Target, fructose-like phosphotransferase enzyme IIB component 2 from Bacillota: MNIIAVTSCATGIAHTYMAATAIKKACRKKGYTCKVEMQGALGIEHELCVKDIEEADMIIFANDVGVLKSQRFEGYEDKIKHTNPHKVVKDPNSIFE

Starting binder, a 120-residue nanobody (VHH): QVQLVESGGGLVQAGGSLRLSCAASGSDFEFEAVGWYRQAPGKQRELVAAIDDDRDEFYGDFVKGRFTISRGNAKNTVYLQMNSLSVEDTAVYYCAATQKDKDSPILTYWGQGTQVTVSS

Computed backbone of the complex, before any changes:
């Protein structure tokens, strides 16, 4: 199963990175492939390309502010699960519920 | 007005250690989240380590267990202990933080940076 995610937080200092790590670890535990784009104080890191989005079986938005360049995801809304960085950090398996 | 002040940088030989400090100027500044970032010449600024108000820690992959972020006893102070330094760690190191303040928009504060130079 191909999982992609975008993490984004208002402060951009810590939780976007912590959420990204939590998602990667939860996916590894399930044997899923996982690629996570982080949006924070340094802008966009590990940016997802069109191929990553097209091949994804599930898309996770772990954000508490708007996702930058969100137009890349138009047409994929039925694959998008919405959550937030704090929930993902405290309960990583919630991304699969 | 809050200012973050980094200290503890300098010149060190490969394999050596440095301890960086970040302190907020001002009376009752209390950190919500704090990160150490670095920027080497010609490279983009990157996260080194972060710690939140629950004391959960994050480290960039390149750290590989060599660095430790910690909060000081004072609520406005954080440290970065850097061990086993290599030439690739040469950079300006920046402290960045958010303040606990429920009555204001959350703002990110950046320090001026402290130079770390690792010689071979």
């Amino acid at each position: 199963m191909n999982i992609i995610a975008v993490t984004s937080c208002a402060t951009g200092i810590a939780h976007t990175y912590m959420a990204a790590t939590a998602i990667k670890k939860a996916c590894r535990k399930k044997g899923y492939t996982c690629k996570v784009e982080m949006q924070g104080a340094l802008g966009i890191e590990h940016e997802l390309c069109v191929k990553d989005i097209e091949e994804a079986d599930m898309i996770i938005f772990a954000n508490d502010v708007g996702v930058l360049k969100s137009q890349r995801f138009e047409g994929y809304e039925d694959k998008i699960k919405h959550t937030n960085p704090h929930k993902v950090v405290k309960d990583p398996n919630s991304i699969f519920e | 007005q809050v200012q973050l002040v980094e200290s503890g940088g300098g010149l060190v030989q490969a394999g050596g250690s440095l301890r960086l400090s970040c302190a907020a100027s001002g009376s009752d500044f209390e950190f919500e989240a704090v990160g150490w970032y670095r920027q080497a010449p010609g490279k983009q600024r990157e996260l080194v380590a972060a710690i939140d108000d629950d004391r959960d820690e994050f480290y960039g992959d390149f750290v590989k267990g060599r660095f430790t972020i910690s909060r000081g006893n004072a609520k406005n102070t954080v440290y970065l202990q850097m061990n086993s330094l290599s030439v690739e760690d040469t950079a300006v190191y920046y402290c960045a933080a958010t303040q606990k303040d429920k009555d204001s928009p959350i703002l990110t504060y950046w320090g001026q940076g402290t130079q770390v130079t690792v010689s071979s």

Residues were numbered sequentially along each chain, not by an antibody scheme. No binding measurements were involved; every structure and outcome was predicted.

The site comprised a target loop from Cys9 to Gly12, the following helix bearing Ile13, Ala14, His15, Tyr17 and Met18, and nearby loops carrying Ala41, Leu42 and Val65. In the starting complex, the binder's CDR2 lay against the helix and formed salt bridges with target Lys90, while CDR3 met target Thr11 and Ile13. Binder framework residues reached target Ile13, Tyr17 and Leu42.

## Trial 1: position 98

The mutation p.Thr98Ala gave what was predicted to be a better binder. This CDR3 residue rested against target Thr11 both before and after the change, and binder Trp110 gained a contact with target Ala41. The smaller side chain may have let the neighbouring framework settle closer in this pose. The variant became the parent sequence.

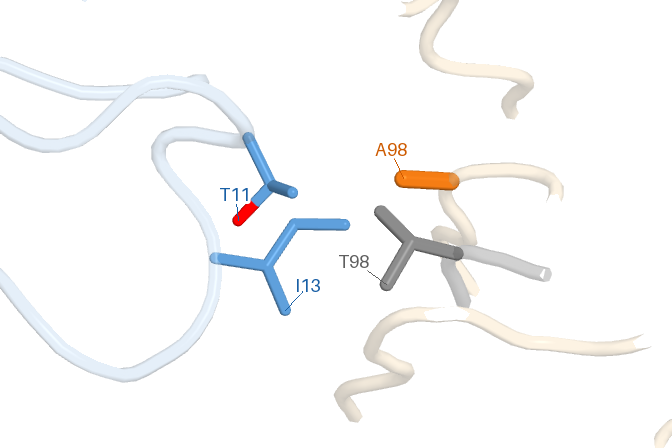
Binder p.Thr98Ala is shown beside target Thr11 and Ile13, with the old side chain in gray, the new one in orange and target residues in blue. Here and below, any dashes link polar atoms that lie close in one sampled model; the text goes by what most predictions agree on, which may be fewer bonds.

## Trial 2: position 34

Predicted binding after p.Val34Met was much weaker. Binder Val34, in CDR1, had only grazed target Ile13, and the variant could not be placed reliably on the target. So slight a contact did not explain the loss, which may have been indirect. The parent sequence was retained.

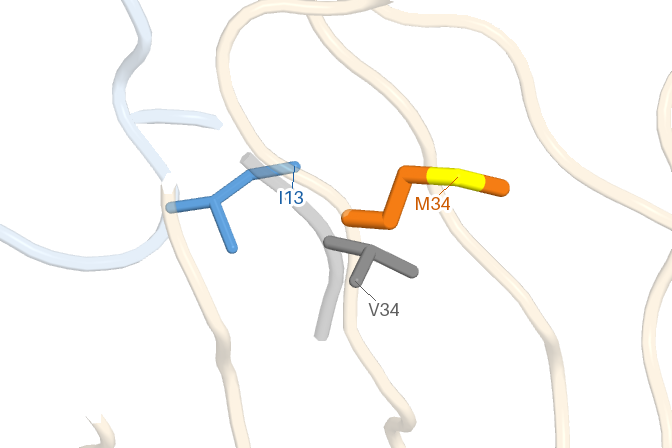
Binder p.Val34Met is shown beside target Ile13.

## Trial 3: positions 34, 55 and 98

The binder was modified by p.Val34Met, p.Arg55Gly and p.Ala98Thr together, and its predicted affinity rose. Binder Met34 only brushed target Ile13, and CDR2 position 55 had no lasting contact as either residue. The pose shifted, however, and the restored Thr98 lay against target Ile13 instead of Thr11.

Binder Ala33 moved from target Thr11 to Gly12, and binder Thr108 lost a hydrogen bond to the backbone of target Thr11. Binder Glu32 now met that threonine, and binder Tyr37 gained a hydrogen bond to target Tyr17. Glycine may have eased the CDR2 turn, but no single mutation could be credited, and the effect of Met34 appeared to depend on its context. All three were carried forward.

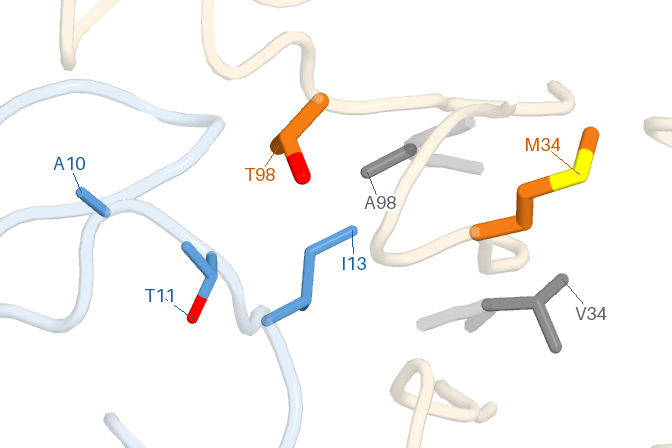
Binder p.Ala98Thr and p.Val34Met are shown with target Ala10, Thr11 and Ile13.

## Trial 4: position 54

Carrying p.Asp54Ser, the nanobody was predicted to bind far less readily. The CDR2 aspartate had formed a hydrogen bond with target His15, which the shorter, uncharged serine scarcely reached. That bond need not have been the cause, since aspartate's charge or its influence on the turn could also have mattered. The mutation was dropped.

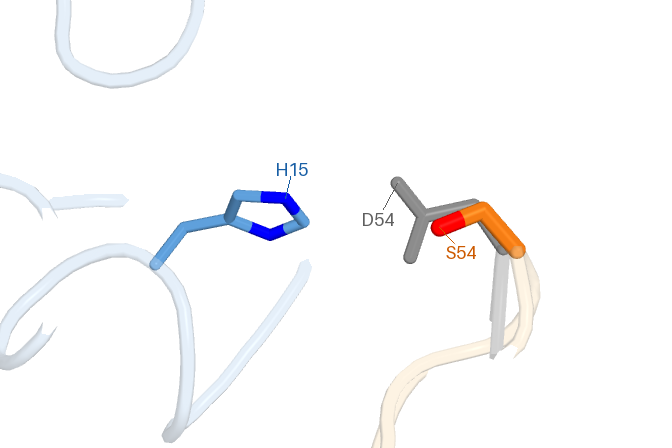
Binder p.Asp54Ser is shown beside target His15.

## Trial 5: positions 50, 58 and 105

The variant combining p.Ala50Tyr, p.Phe58Met and p.Pro105Leu looked, in the prediction, like a much worse binder than the parent sequence. In CDR2, Ala50 had sat against target Ile13 and Ala14, and binder Phe58 had covered target Ala14, Tyr17 and Met18. In CDR3, Pro105 had touched target Val65.

No dependable pose emerged for the variant. Crowding by tyrosine and loss of the aromatic ring along the helix were both plausible, but the three mutations could not be separated. None was kept.

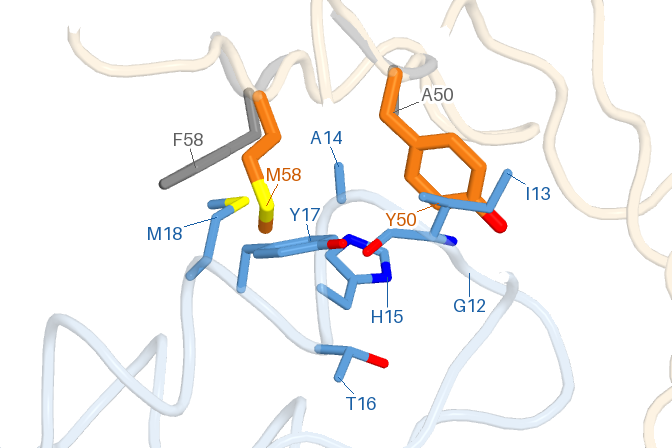
Binder p.Phe58Met and p.Ala50Tyr are laid onto the parent's pose beside target Gly12 through Met18.

## Trial 6: position 56

Computed binding after p.Asp56Thr was about the same. Threonine preserved this CDR2 position's packing against target His15 and Met18, although binder positions 56 and 54 both lost their hydrogen bonds to the histidine. Those bonds therefore seemed dispensable here, suggesting that the earlier serine at position 54 had cost more than a hydrogen bond. The parent sequence kept Asp56.

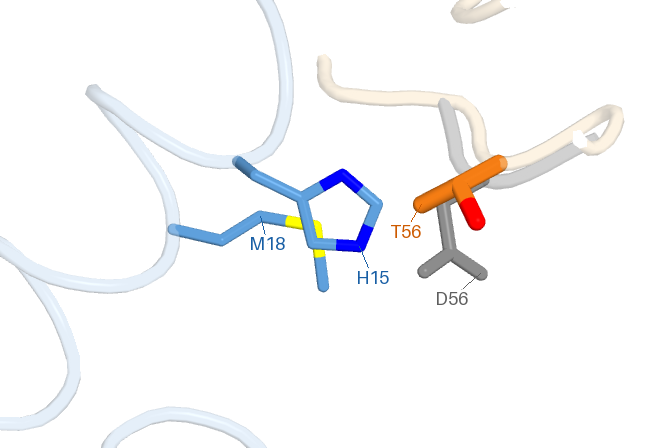
Binder p.Asp56Thr is shown with target His15 and Met18.

## Trial 7: position 105

With p.Pro105Gly, the binder's modelled affinity for the target rose. The proline had leaned on target Val65, whereas glycine only skimmed target Ala10 and Val65. The adjacent binder residue, Ile106, gained packing against target Ala10. Removing the proline ring probably freed the CDR3 backbone to bring that isoleucine into place. This variant became the parent sequence.

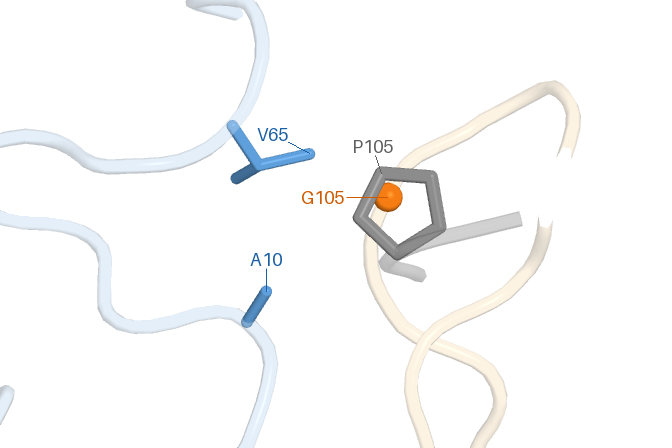
Binder p.Pro105Gly is shown with target Ala10 and Val65.

## Trial 8: position 108

Once it bore p.Thr108Met, the nanobody was expected to bind much less readily. Thr108, in CDR3, had rested on target Ala41, and the methionine variant had no well-defined position on the target. A long side chain may not have fitted where the compact threonine met this loop. The mutation was discarded.

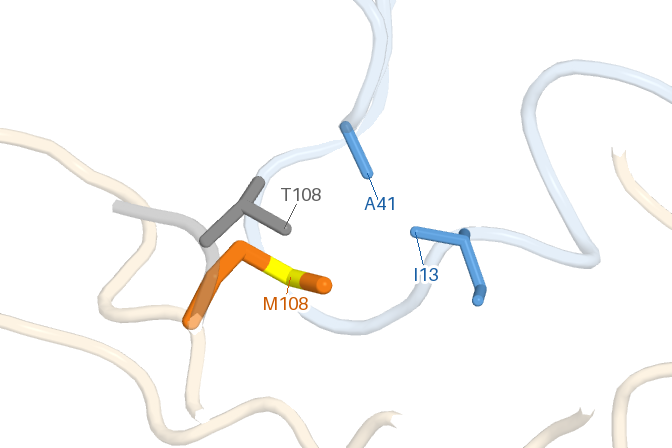
Binder p.Thr108Met is shown with target Ile13 and Ala41.

## Trial 9: positions 33, 56 and 99

The variant with p.Ala33Ser, p.Asp56Ile and p.Gln99Tyr was modelled as a far worse binder than the parent sequence. In CDR1, Ala33 had packed against target Gly12 and Ile13; serine kept the first contact and replaced the second with a hydrogen bond to the Ile13 backbone. Binder Ile56 still lay against target His15 and Met18 but lacked the aspartate's hydrogen bond. In CDR3, Tyr99 lost the glutamine's faint contact with target Ala10.

Burying a hydroxyl at position 33 may have cost more than its new bond returned, although no mutation was isolated. The parent sequence was unchanged.

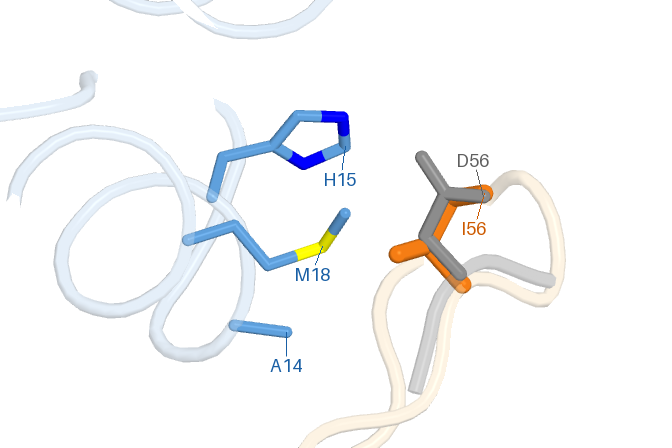
Binder p.Asp56Ile is shown with target Ala14, His15 and Met18.

## Trial 10: position 57

The mutation p.Glu57Leu was predicted to be a roughly neutral change. Both glutamate and leucine at this CDR2 position made only marginal contact with target Ala14 and Met18. The side chain was probably too peripheral for its charge or hydrophobicity to matter much. Glu57 was retained.

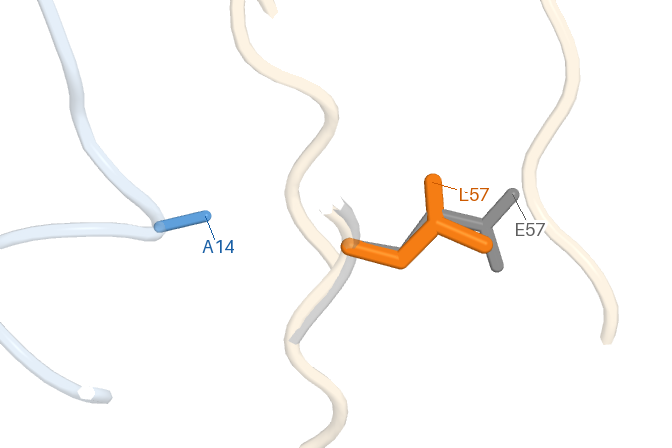
Binder p.Glu57Leu is shown beside target Ala14.

## Trial 11: position 106

Binding after p.Ile106Trp was computed to be much weaker. Binder Ile106 had fitted against target Ala10, and no reliable complex was obtained with tryptophan. The broad, rigid indole was probably too large for the space between CDR3 and the target's loops. The mutation was not carried forward.

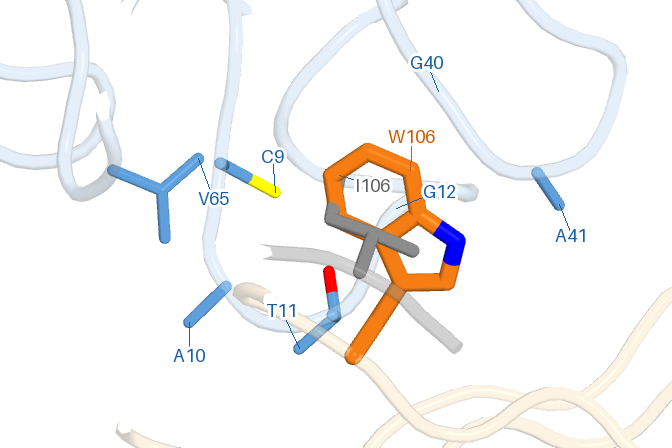
Binder p.Ile106Trp is shown with target Cys9 through Gly12, Gly40, Ala41 and Val65.

## Trial 12: position 52

When the binder was altered by p.Asp52Gln, its predicted affinity fell. Asp52, in CDR2, had packed against target Gly12, Ala14 and His15, with hydrogen bonds to the backbone of Ile13, Ala14 and His15 and to the histidine side chain. Glutamine still touched target Ala14 and His15 and bonded to target Thr11 and His15, but of the backbone bonds it kept only that to Ala14.

The first turn of a helix exposes backbone NH groups and carries a partial positive charge. A short carboxylate probably capped this site better than a longer, neutral amide. Asp52 stayed in the parent sequence.

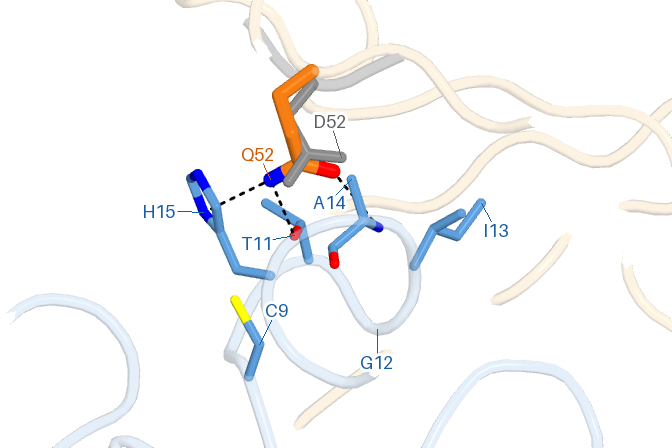
Binder p.Asp52Gln is shown with target Cys9 and Thr11 through His15.

## Trial 13: position 54

Bearing p.Asp54Tyr, the nanobody was predicted to engage the target far less readily. The aspartate had been hydrogen-bonded to target His15, while the tyrosine variant could not be positioned with confidence. Small serine and large tyrosine had now both fared badly, pointing to aspartate's charge or turn geometry more than to size alone. The mutation was rejected.

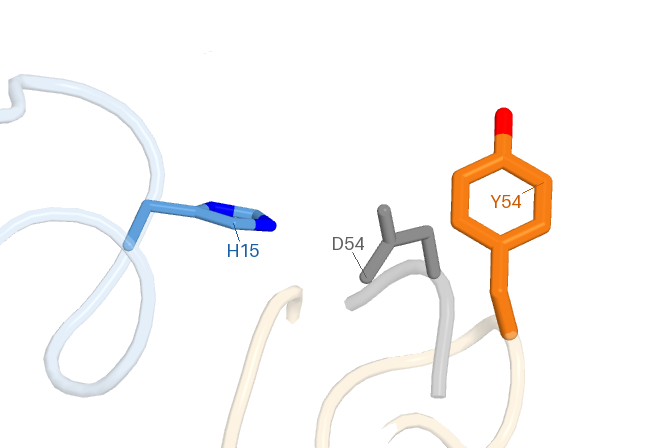
Binder p.Asp54Tyr is shown beside target His15.

## Trial 14: position 108

The p.Thr108Arg variant appeared in the modelling to be a much worse binder than the parent sequence. Threonine had contacted target Ala41, and arginine yielded no trustworthy pose. Because uncharged methionine had behaved similarly, length or the loss of threonine's branched shape was a likelier cause than charge. Thr108 was kept.

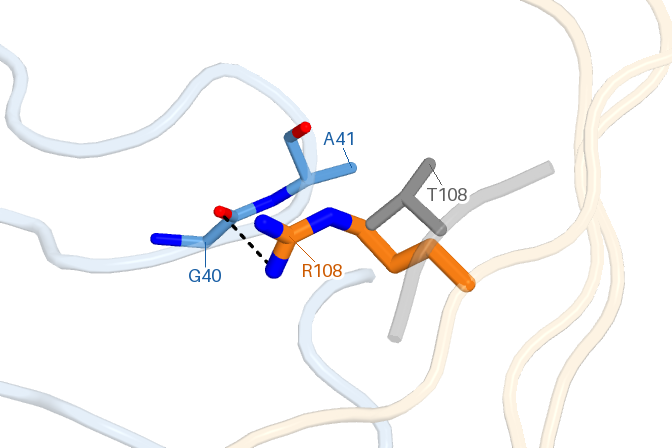
Binder p.Thr108Arg is shown with target Gly40 and Ala41.

## Trial 15: position 33

The mutation p.Ala33Ile produced what was expected to be a far worse binder. The alanine's methyl group had nestled against target Gly12 and Ile13, and no convincing arrangement was found for the variant. With CDR1 so near the target backbone, there was probably no room for a bulky, branched side chain. The parent sequence was retained.

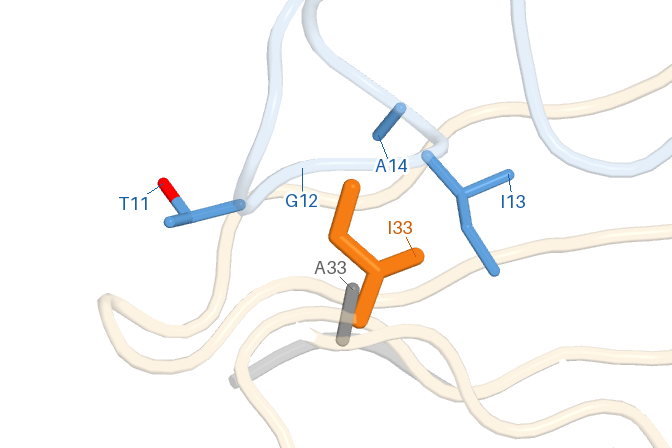
Binder p.Ala33Ile is laid onto the parent's pose beside target Thr11 through Ala14.

## Trial 16: positions 34, 57 and 98

After p.Met34Ile, p.Glu57Val and p.Thr98Leu, predicted binding was weaker. Binder position 34 remained at the fringe of target Ile13, as did position 57 with target Ala14 and Met18. Binder Leu98 kept the contact with target Ile13 and also reached target Ala41, but binder Lys100 lost its packing against target Ala10. Leucine may have displaced part of CDR3, although the other mutations could have contributed. None was adopted.

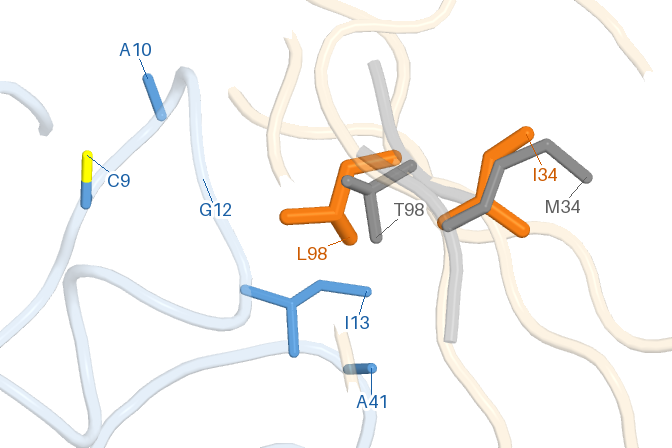
Binder p.Thr98Leu and p.Met34Ile are shown with target Cys9, Ala10, Gly12, Ile13 and Ala41.

## The resulting design

The best design was that of trial 7: QVQLVESGGGLVQAGGSLRLSCAASGSDFEFEAMGWYRQAPGKQRELVAAIDDDGDEFYGDFVKGRFTISRGNAKNTVYLQMNSLSVEDTAVYYCAATQKDKDSGILTYWGQGTQVTVSS

It differed from the start by p.Val34Met, p.Arg55Gly and p.Pro105Gly, position 98 having returned to threonine. It was predicted to be a far better binder than the starting sequence, with moderate confidence in the modelled interface.

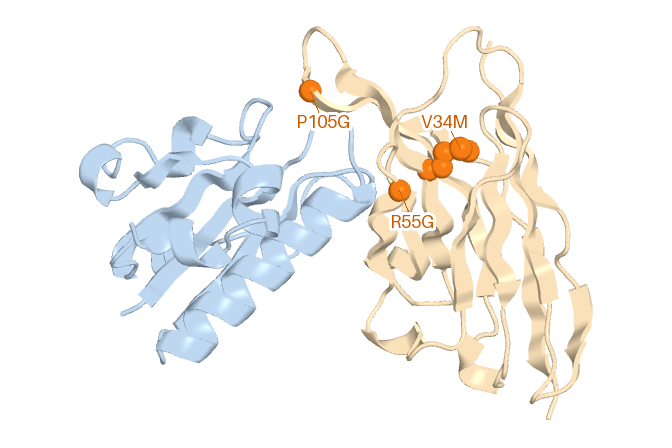
The whole final complex is shown with the target in pale blue, the binder in pale orange and the side chains that differ from the start as orange spheres.

## What the predictions favored

The predictions favored an aspartate at binder position 52 to cap the target helix, and another at position 54 beside target His15. They also favored keeping alanine at binder position 33 against target Gly12 and Ile13, isoleucine at 106 against target Ala10, and threonine at 108 against target Ala41. Binder Ala50, Phe58 and Thr98 covered the helix, although in the final pose they were changed only in combinations. Framework Tyr37, Arg45, Leu47 and Trp110 completed the interface around target Tyr17, Ala41 and Leu42 and were never varied.

The retained mutations made little direct contact and probably acted through loop shape and pose. Glycine was favored at binder position 105 on its own, whereas Met34 and Gly55 were supported only together and alongside Thr98. Threonine at 56 and leucine at 57 were tolerated without benefit. The changes to avoid, by these predictions, were replacing Asp52 or Asp54 with neutral residues and adding bulk at positions 33, 106 or 108, where the binder already lay close to small target residues.